# Mutating a minibinder against a JAB domain-containing protein

The target was a JAB domain-containing protein from Pseudomonadota.

Target sequence: MWKHPFNPDSKILIEENVLNIFDRYRQNSPEKPESGGILLGYRRNYHIHIVDATAPQLHDRRSLFQFFRKDQLHQEYATKRWLNSGETVDYLGEWHTHPEQYPSPSILDKTEWRKIIQSQVNPMIFLIVGTHRDIWLGVGKGDNLLQASNILDF

Starting binder: MAYQLVNQGRDGRWWLAGLSPRERIEGAMTAEELLAQAETDEEREYLEASMATMSRLLAEHRRAQQ

Here is the predicted structure of the unmutated complex.
Amino acid sequence: MWKHPFNPDSKILIEENVLNIFDRYRQNSPEKPESGGILLGYRRNYHIHIVDATAPQLHDRRSLFQFFRKDQLHQEYATKRWLNSGETVDYLGEWHTHPEQYPSPSILDKTEWRKIIQSQVNPMIFLIVGTHRDIWLGVGKGDNLLQASNILDF
Amino acid sequence: MAYQLVNQGRDGRWWLAGLSPRERIEGAMTAEELLAQAETDEEREYLEASMATMSRLLAEHRRAQQ
Repeated sequence: MWKHPFNPDSKILIEENVLNIFDRYRQNSPEKPESGGILLGYRRNYHIHIVDATAPQLHDRRSLFQFFRKDQLHQEYATKRWLNSGETVDYLGEWHTHPEQYPSPSILDKTEWRKIIQSQVNPMIFLIVGTHRDIWLGVGKGDNLLQASNILDF
Repeated sequence: MAYQLVNQGRDGRWWLAGLSPRERIEGAMTAEELLAQAETDEEREYLEASMATMSRLLAEHRRAQQ
């Protein structure tokens, strides 16, 4: 569970099924390309509940240092989830992997994310999965990208 | 414009996915306005494909709701 960096009483929760997707794609060997997808879930007042995610698709553009979600299956999956949930489960942001234990965003990550943040009204979630269990979680709003702190980090 | 997701409303208007109902009213766009946000031909082609995907699935969903 993470604390929302723009609203001190708000939490960000990730469902176990989403954590299992991250476990499948973590860059835990040097030849694995960067993986990623979108994050889906609820905005409940100021709380964020990530309940689903997409995974790499055939037509995505992947390299050791980049993941571009070009495949239409991300849009298709998100649309089906949104329609089938009565328009309540929706796009929250995106995730990708880094080949480092303690991930942090690159200059390229920040450049790409700024384009998303500037076009979106709601705070957007950006998540990086490290080689082990560590996650970098950020929230973008306006001109700001702030890291969320993990509440259980003792 | 990173490869963003789209949604379409009953009135045929568009918005970037993730908007609340109130935000959709303010953020609703024509197809042309949405496509104008693309900075490259590749981004525009992606948006056109996403809009086609959304329109097809929305029509299928509405038929299934009868």

All structures and outcomes described here came from computation, and no affinity was measured.

## E43L+Y46F+S50V

In the binder's third helix, Glu43 had no stable partner, Tyr46 lay against target Lys70, and Ser50 hydrogen-bonded to target Gln72 and touched Gln75. Modeling suggested that, upon E43L+Y46F+S50V, the binder lost affinity. Leu43 remained unengaged, Phe46 shifted to Gln72, and Val50 kept only Gln75. Lost hydrogen bonding may have contributed, but the three effects could not be separated.

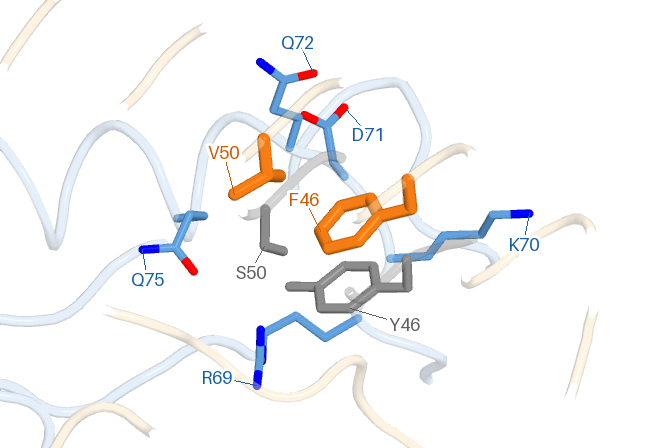
Y46F and S50V near target Lys70, Gln72 and Gln75, with old side chains gray, new ones orange and target residues blue. Only one of the repeated predictions is pictured each time, with dashes for its possible hydrogen bonds; some don't hold up in repeat predictions, and the text doesn't count them.

## S50A+L58F

This mutant changed Ser50, the partner of target Gln72, and Leu58, which grazed target Leu83 from farther along the helix. It behaved in the prediction as a compromised binder. Ala50 kept a backbone hydrogen bond to Gln72 but lost the side-chain one, while Phe58 reached target Trp82 and Leu83. The added packing apparently brought no net benefit.

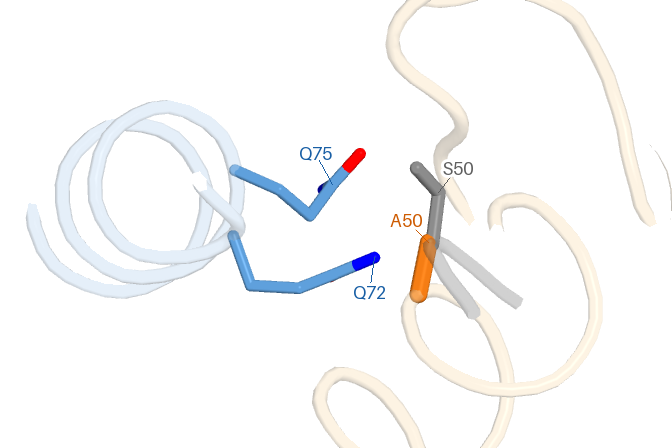
S50A beside target Gln72 and Gln75.

## Q4M+A17E

Binder loop residue Gln4 touched target Ile116 and hydrogen-bonded to Ser119 and Gln120; Ala17, in another loop, rested on target Tyr91 and made a backbone hydrogen bond to Gln120. Computationally, Q4M+A17E bound far less favorably than the parent sequence. Met4 kept only Ile116, and Glu17 placed a carboxylate near target Asp90. Charge repulsion and lost hydrogen bonds were both plausible causes.

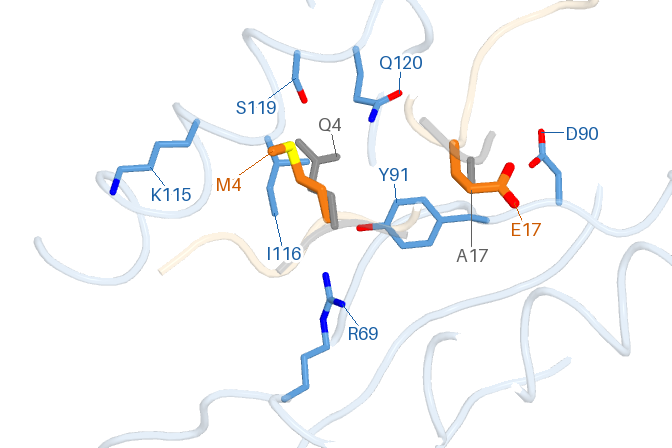
Q4M and A17E among target Asp90, Tyr91, Ile116, Ser119 and Gln120.

## Q4E+S50N+H61L

Here Gln4 and Ser50, both hydrogen-bonded to the target, changed together with His61, which leaned on target Leu83. The modeled complex was likely looser than with the parent sequence. Glu4 and Leu61 kept the old contacts, while Asn50 moved its side-chain hydrogen bond from target Gln72 to Gln75. No single culprit stood out.

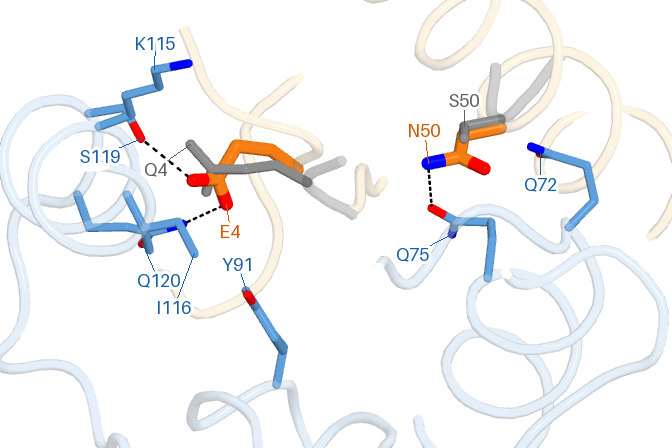
Q4E and S50N with target Gln72, Gln75, Ile116, Ser119 and Gln120.

## L58F

Binder Leu58, at the margin of target Leu83, was now mutated alone. The predicted affinity conferred by L58F trailed that of the parent sequence. The ring made fuller contact with Leu83, so the contacts did not explain the loss.

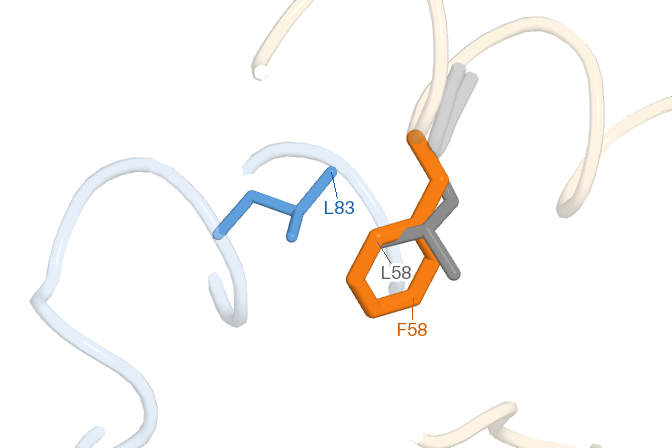
L58F next to target Leu83.

## L58Y

Tyrosine offered a ring with a hydroxyl in place of the same lightly engaged leucine. Computed binding strength seemed lower than for the parent sequence. Tyr58 settled against target Leu83 without forming a hydrogen bond, and fared like phenylalanine.

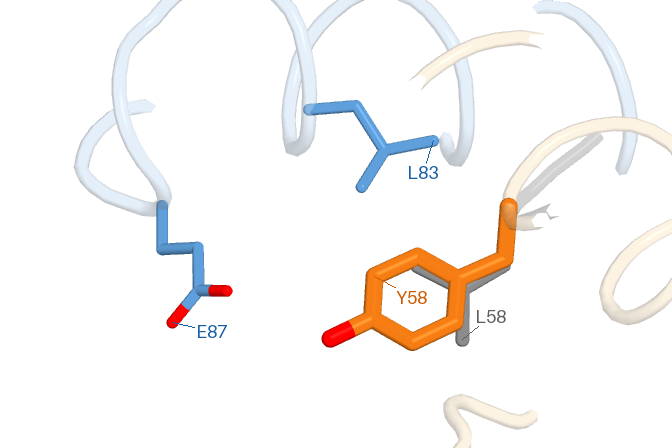
L58Y near target Leu83 and Glu87.

## A49V

Binder Ala49, in the third helix, sat against target Gln72. Modeling suggested that, upon A49V, the binder roughly retained its affinity, and the parent sequence was kept. Val49 touched the same residue, so there appeared to be room for a larger side chain but little reward.

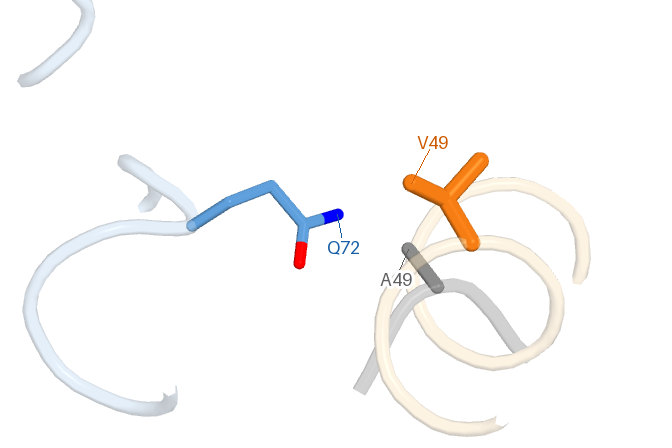
A49V beside target Gln72.

## L58A

This mutation trimmed binder Leu58, the loose neighbor of target Leu83, to a methyl group. L58A behaved as a compromised binder in the model. Ala58 still brushed Leu83. Since both larger and smaller residues did worse, leucine may have suited the binder's own packing.

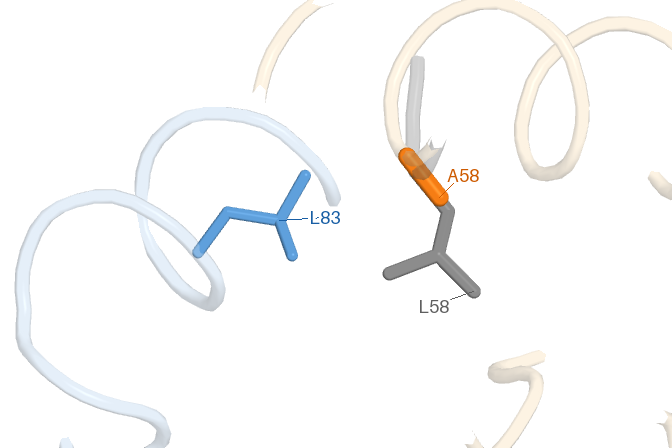
L58A next to target Leu83.

## Q4E

On its own, Q4E exchanged an amide for a carboxylate at the binder's contact with target Ile116, Ser119 and Gln120. Computationally, it bound unfavorably compared with the parent sequence. The contacts all survived, suggesting that the charge itself was unwelcome, although no repelling partner was evident.

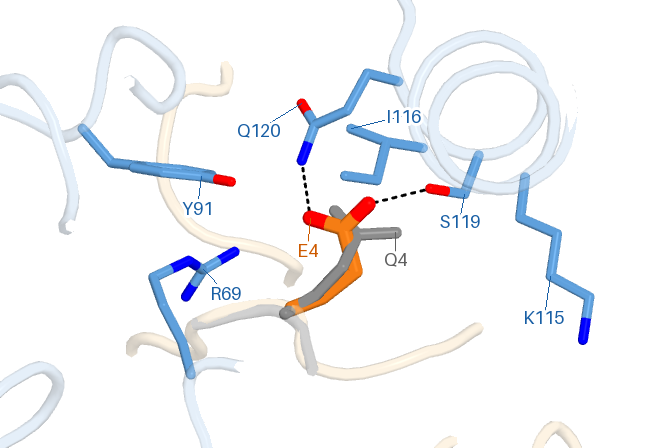
Q4E facing target Ile116, Ser119 and Gln120.

## Y3W+E42Q+R56Y

Binder Tyr3 lay along target Phe68, Arg69 and Lys70. In the third helix, Glu42 formed salt bridges with target Arg61 and Lys70, and Arg56 skimmed target Glu76. The mutant's predicted complex was likely looser than with the parent sequence. Trp3 kept Lys70 and a backbone hydrogen bond to Arg69 but left Phe68, while Gln42 and Tyr56 had no lasting contacts. Any of these losses could have mattered.

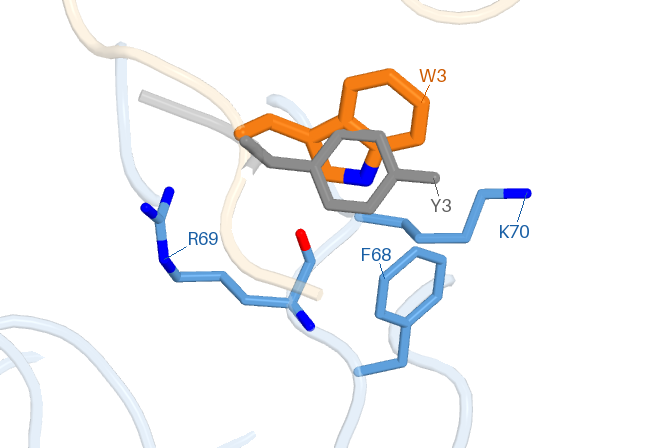
Y3W alongside target Phe68, Arg69 and Lys70.

## R24G+Y46A

Arg24, in the binder's first helix, formed a salt bridge with target Glu87, and Tyr46 touched target Lys70. The computed affinity conferred by R24G+Y46A exceeded that of the parent sequence, and this mutant became the new parent. Gly24 made no contact and Ala46 only grazed target Gln72, but binder Met1 and Ala2 now engaged target Arg69, with Met1 also touching Phe68. Removing bulk may have let the N-terminus settle, though similar Met1 contacts had appeared in weaker mutants.

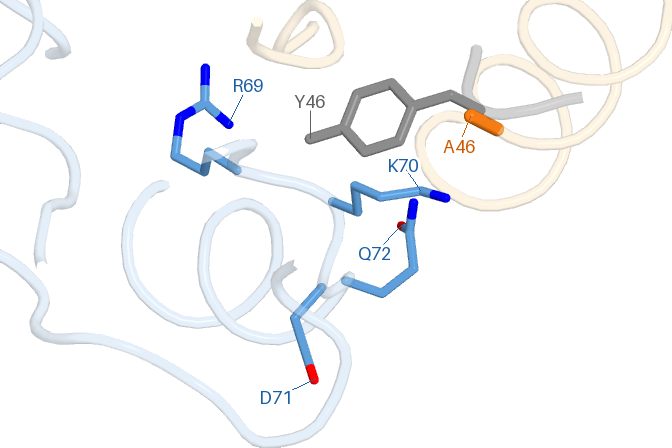
Y46A near target Arg69, Lys70 and Gln72.

## E23A+S50Q

Binder Glu23, in the first helix, now only brushed target Asn122, while Ser50 still hydrogen-bonded to target Gln72. Predicted binding strength for E23A+S50Q seemed lower than for the parent sequence. Ala23 met target Val121, and Gln50 traded Gln72 for a hydrogen bond to Gln75. Binder Leu5 lost target Ile38 and Arg69, and Trp15 lost target Trp82, perhaps because the longer Gln50 disturbed the fit.

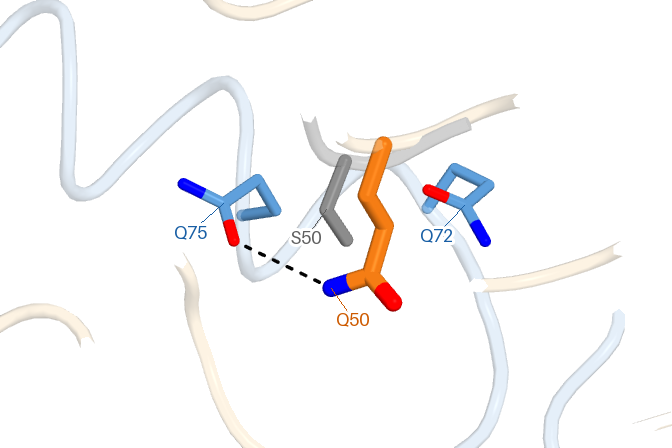
S50Q beside target Gln72 and Gln75.

## Q8M

Gln8, on the binder's first strand, made glancing contact with target Trp82. Modeling suggested that, upon Q8M, the binder lost affinity. Met8 found no stable partner, so its hydrophobic side chain probably gained little burial.

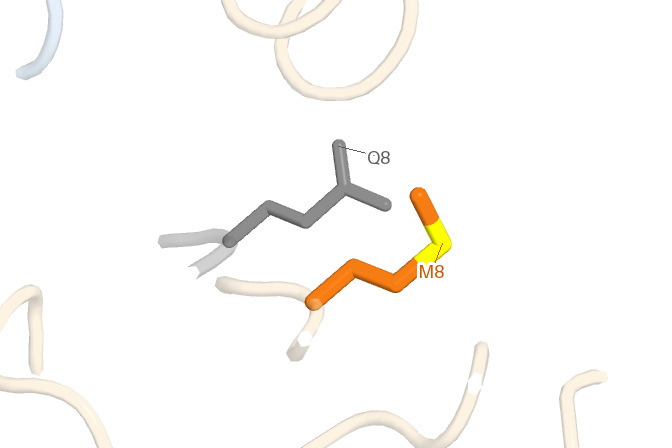
Q8M, with no target residue close enough to be drawn.

## Y3R

Binder Tyr3 rested on target Lys70 and hydrogen-bonded to Arg69, including backbone to backbone. In the prediction, Y3R behaved as a compromised binder. Arg3 touched target Phe68 but lost Lys70 and the backbone pairing, and binder Ala2 and Leu5 left Arg69. A positive side chain was probably a poor match for this basic loop.

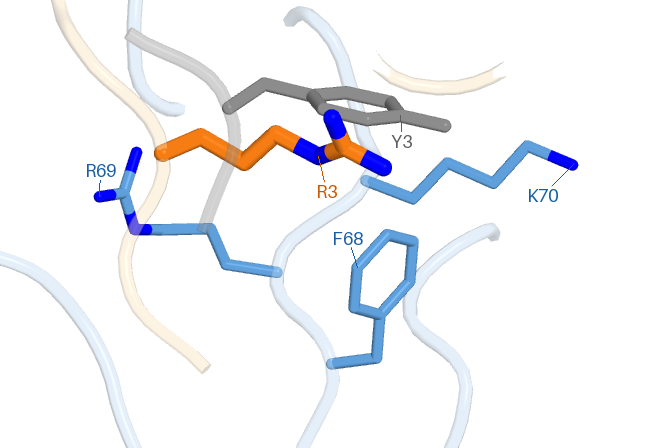
Y3R alongside target Phe68, Arg69 and Lys70.

## N7Q

Asn7, on the binder's first strand, touched target Trp82 and hydrogen-bonded to Asp90. Computationally, N7Q bound favorably compared with the parent sequence, and it was carried forward. Gln7 had the same partners; its extra methylene may have let the amide reach Asp90 more comfortably while lying against the indole.

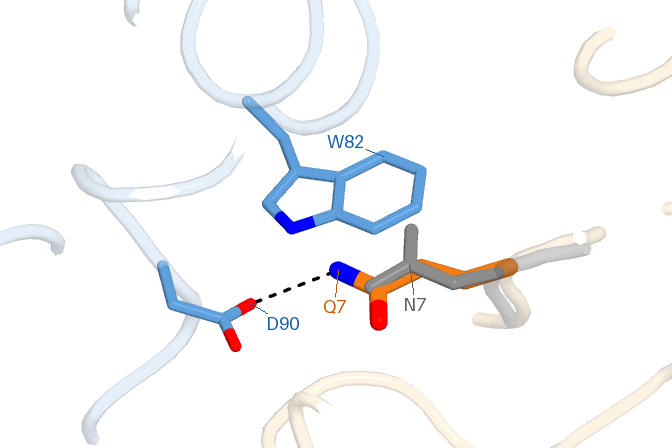
N7Q with target Trp82 and Asp90.

## G24R+S50A+T53V

Binder Gly24 had no partner, Ser50 hydrogen-bonded to target Gln72 and touched Gln75, and Thr53 lay against target Gln75 and Glu76. The modeled complex with G24R+S50A+T53V was likely tighter, and this mutant became the parent sequence. The restored Arg24 now touched target Trp82 and formed salt bridges with Glu87 and Asp90. Ala50 gave up the Gln72 bonds but kept Gln75, and Val53 retained threonine's contacts. Better charge pairing and a less polar helix face could both have helped.

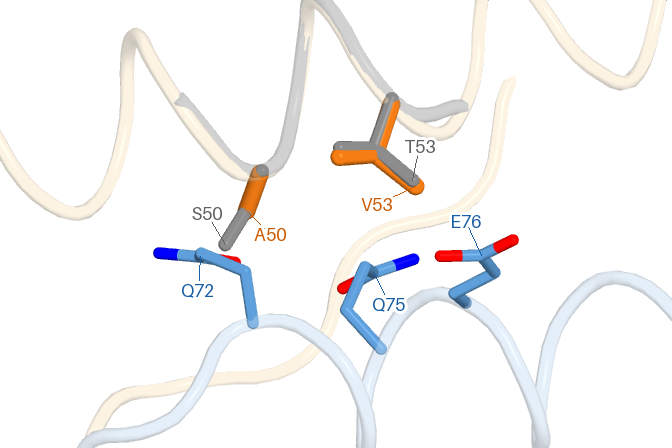
S50A and T53V facing target Gln72, Gln75 and Glu76.

## R24L

This mutant put leucine in place of binder Arg24, the partner of target Trp82, Glu87 and Asp90. Its predicted affinity trailed that of the parent sequence. Leu24 held none of those contacts, suggesting that arginine's reach and charge mattered here. Its earlier removal had coincided with a gain, but that was alongside Y46A, and when it bridged only to Glu87.

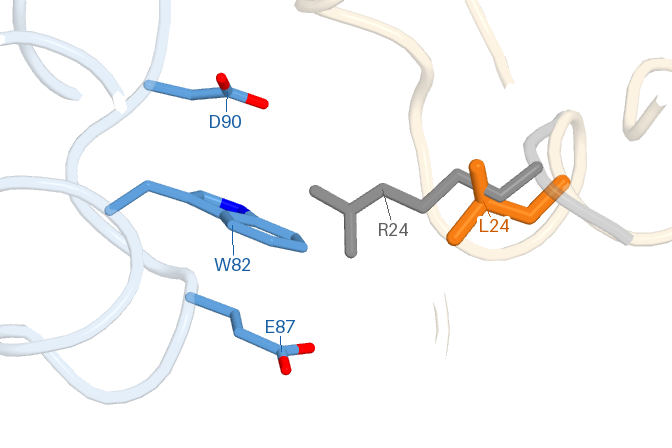
R24L near target Trp82, Glu87 and Asp90.

## What the target wants from a binder

The best design carried N7Q+Y46A+S50A+T53V. It had a confidently modeled interface and was predicted to bind far better than the starting binder.

Final binder: MAYQLVQQGRDGRWWLAGLSPRERIEGAMTAEELLAQAETDEEREALEAAMAVMSRLLAEHRRAQQ

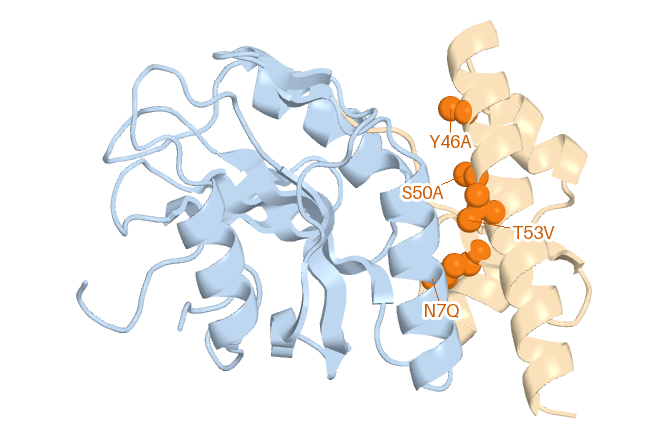
The final complex, with the target pale blue, the binder pale orange and side chains that differ from the start as orange spheres.

The predictions favored an N-terminus paired with the backbone of target Arg69, with binder Tyr3 against target Phe68 and Lys70, and Leu5 among target Ile38, Arg69, Gln75 and Tyr91. Target Trp82 gathered binder Gln7, Trp15, Arg24 and Met54. The acidic patch beside it suited hydrogen-bond donors and positive charge: glutamine at binder position 7 for Asp90, and arginine at 24 for Glu87 and Asp90.

Along target Gln72, Gln75 and Glu76, the models favored compact nonpolar residues, namely binder Ala46, Ala49, Ala50 and Val53, although the changes at 46, 50 and 53 succeeded only in combinations. Binder Met54, Leu57 and His61 continued that face from target Thr79 to Leu83.

The predictions argued against acid at binder position 4, arginine at 3, methionine at 8, leucine at 24, and aromatics or alanine at 58. Less certainly, since they were never tested alone, they disfavored acid at position 17, close to target Asp90, and anything larger than serine at 50.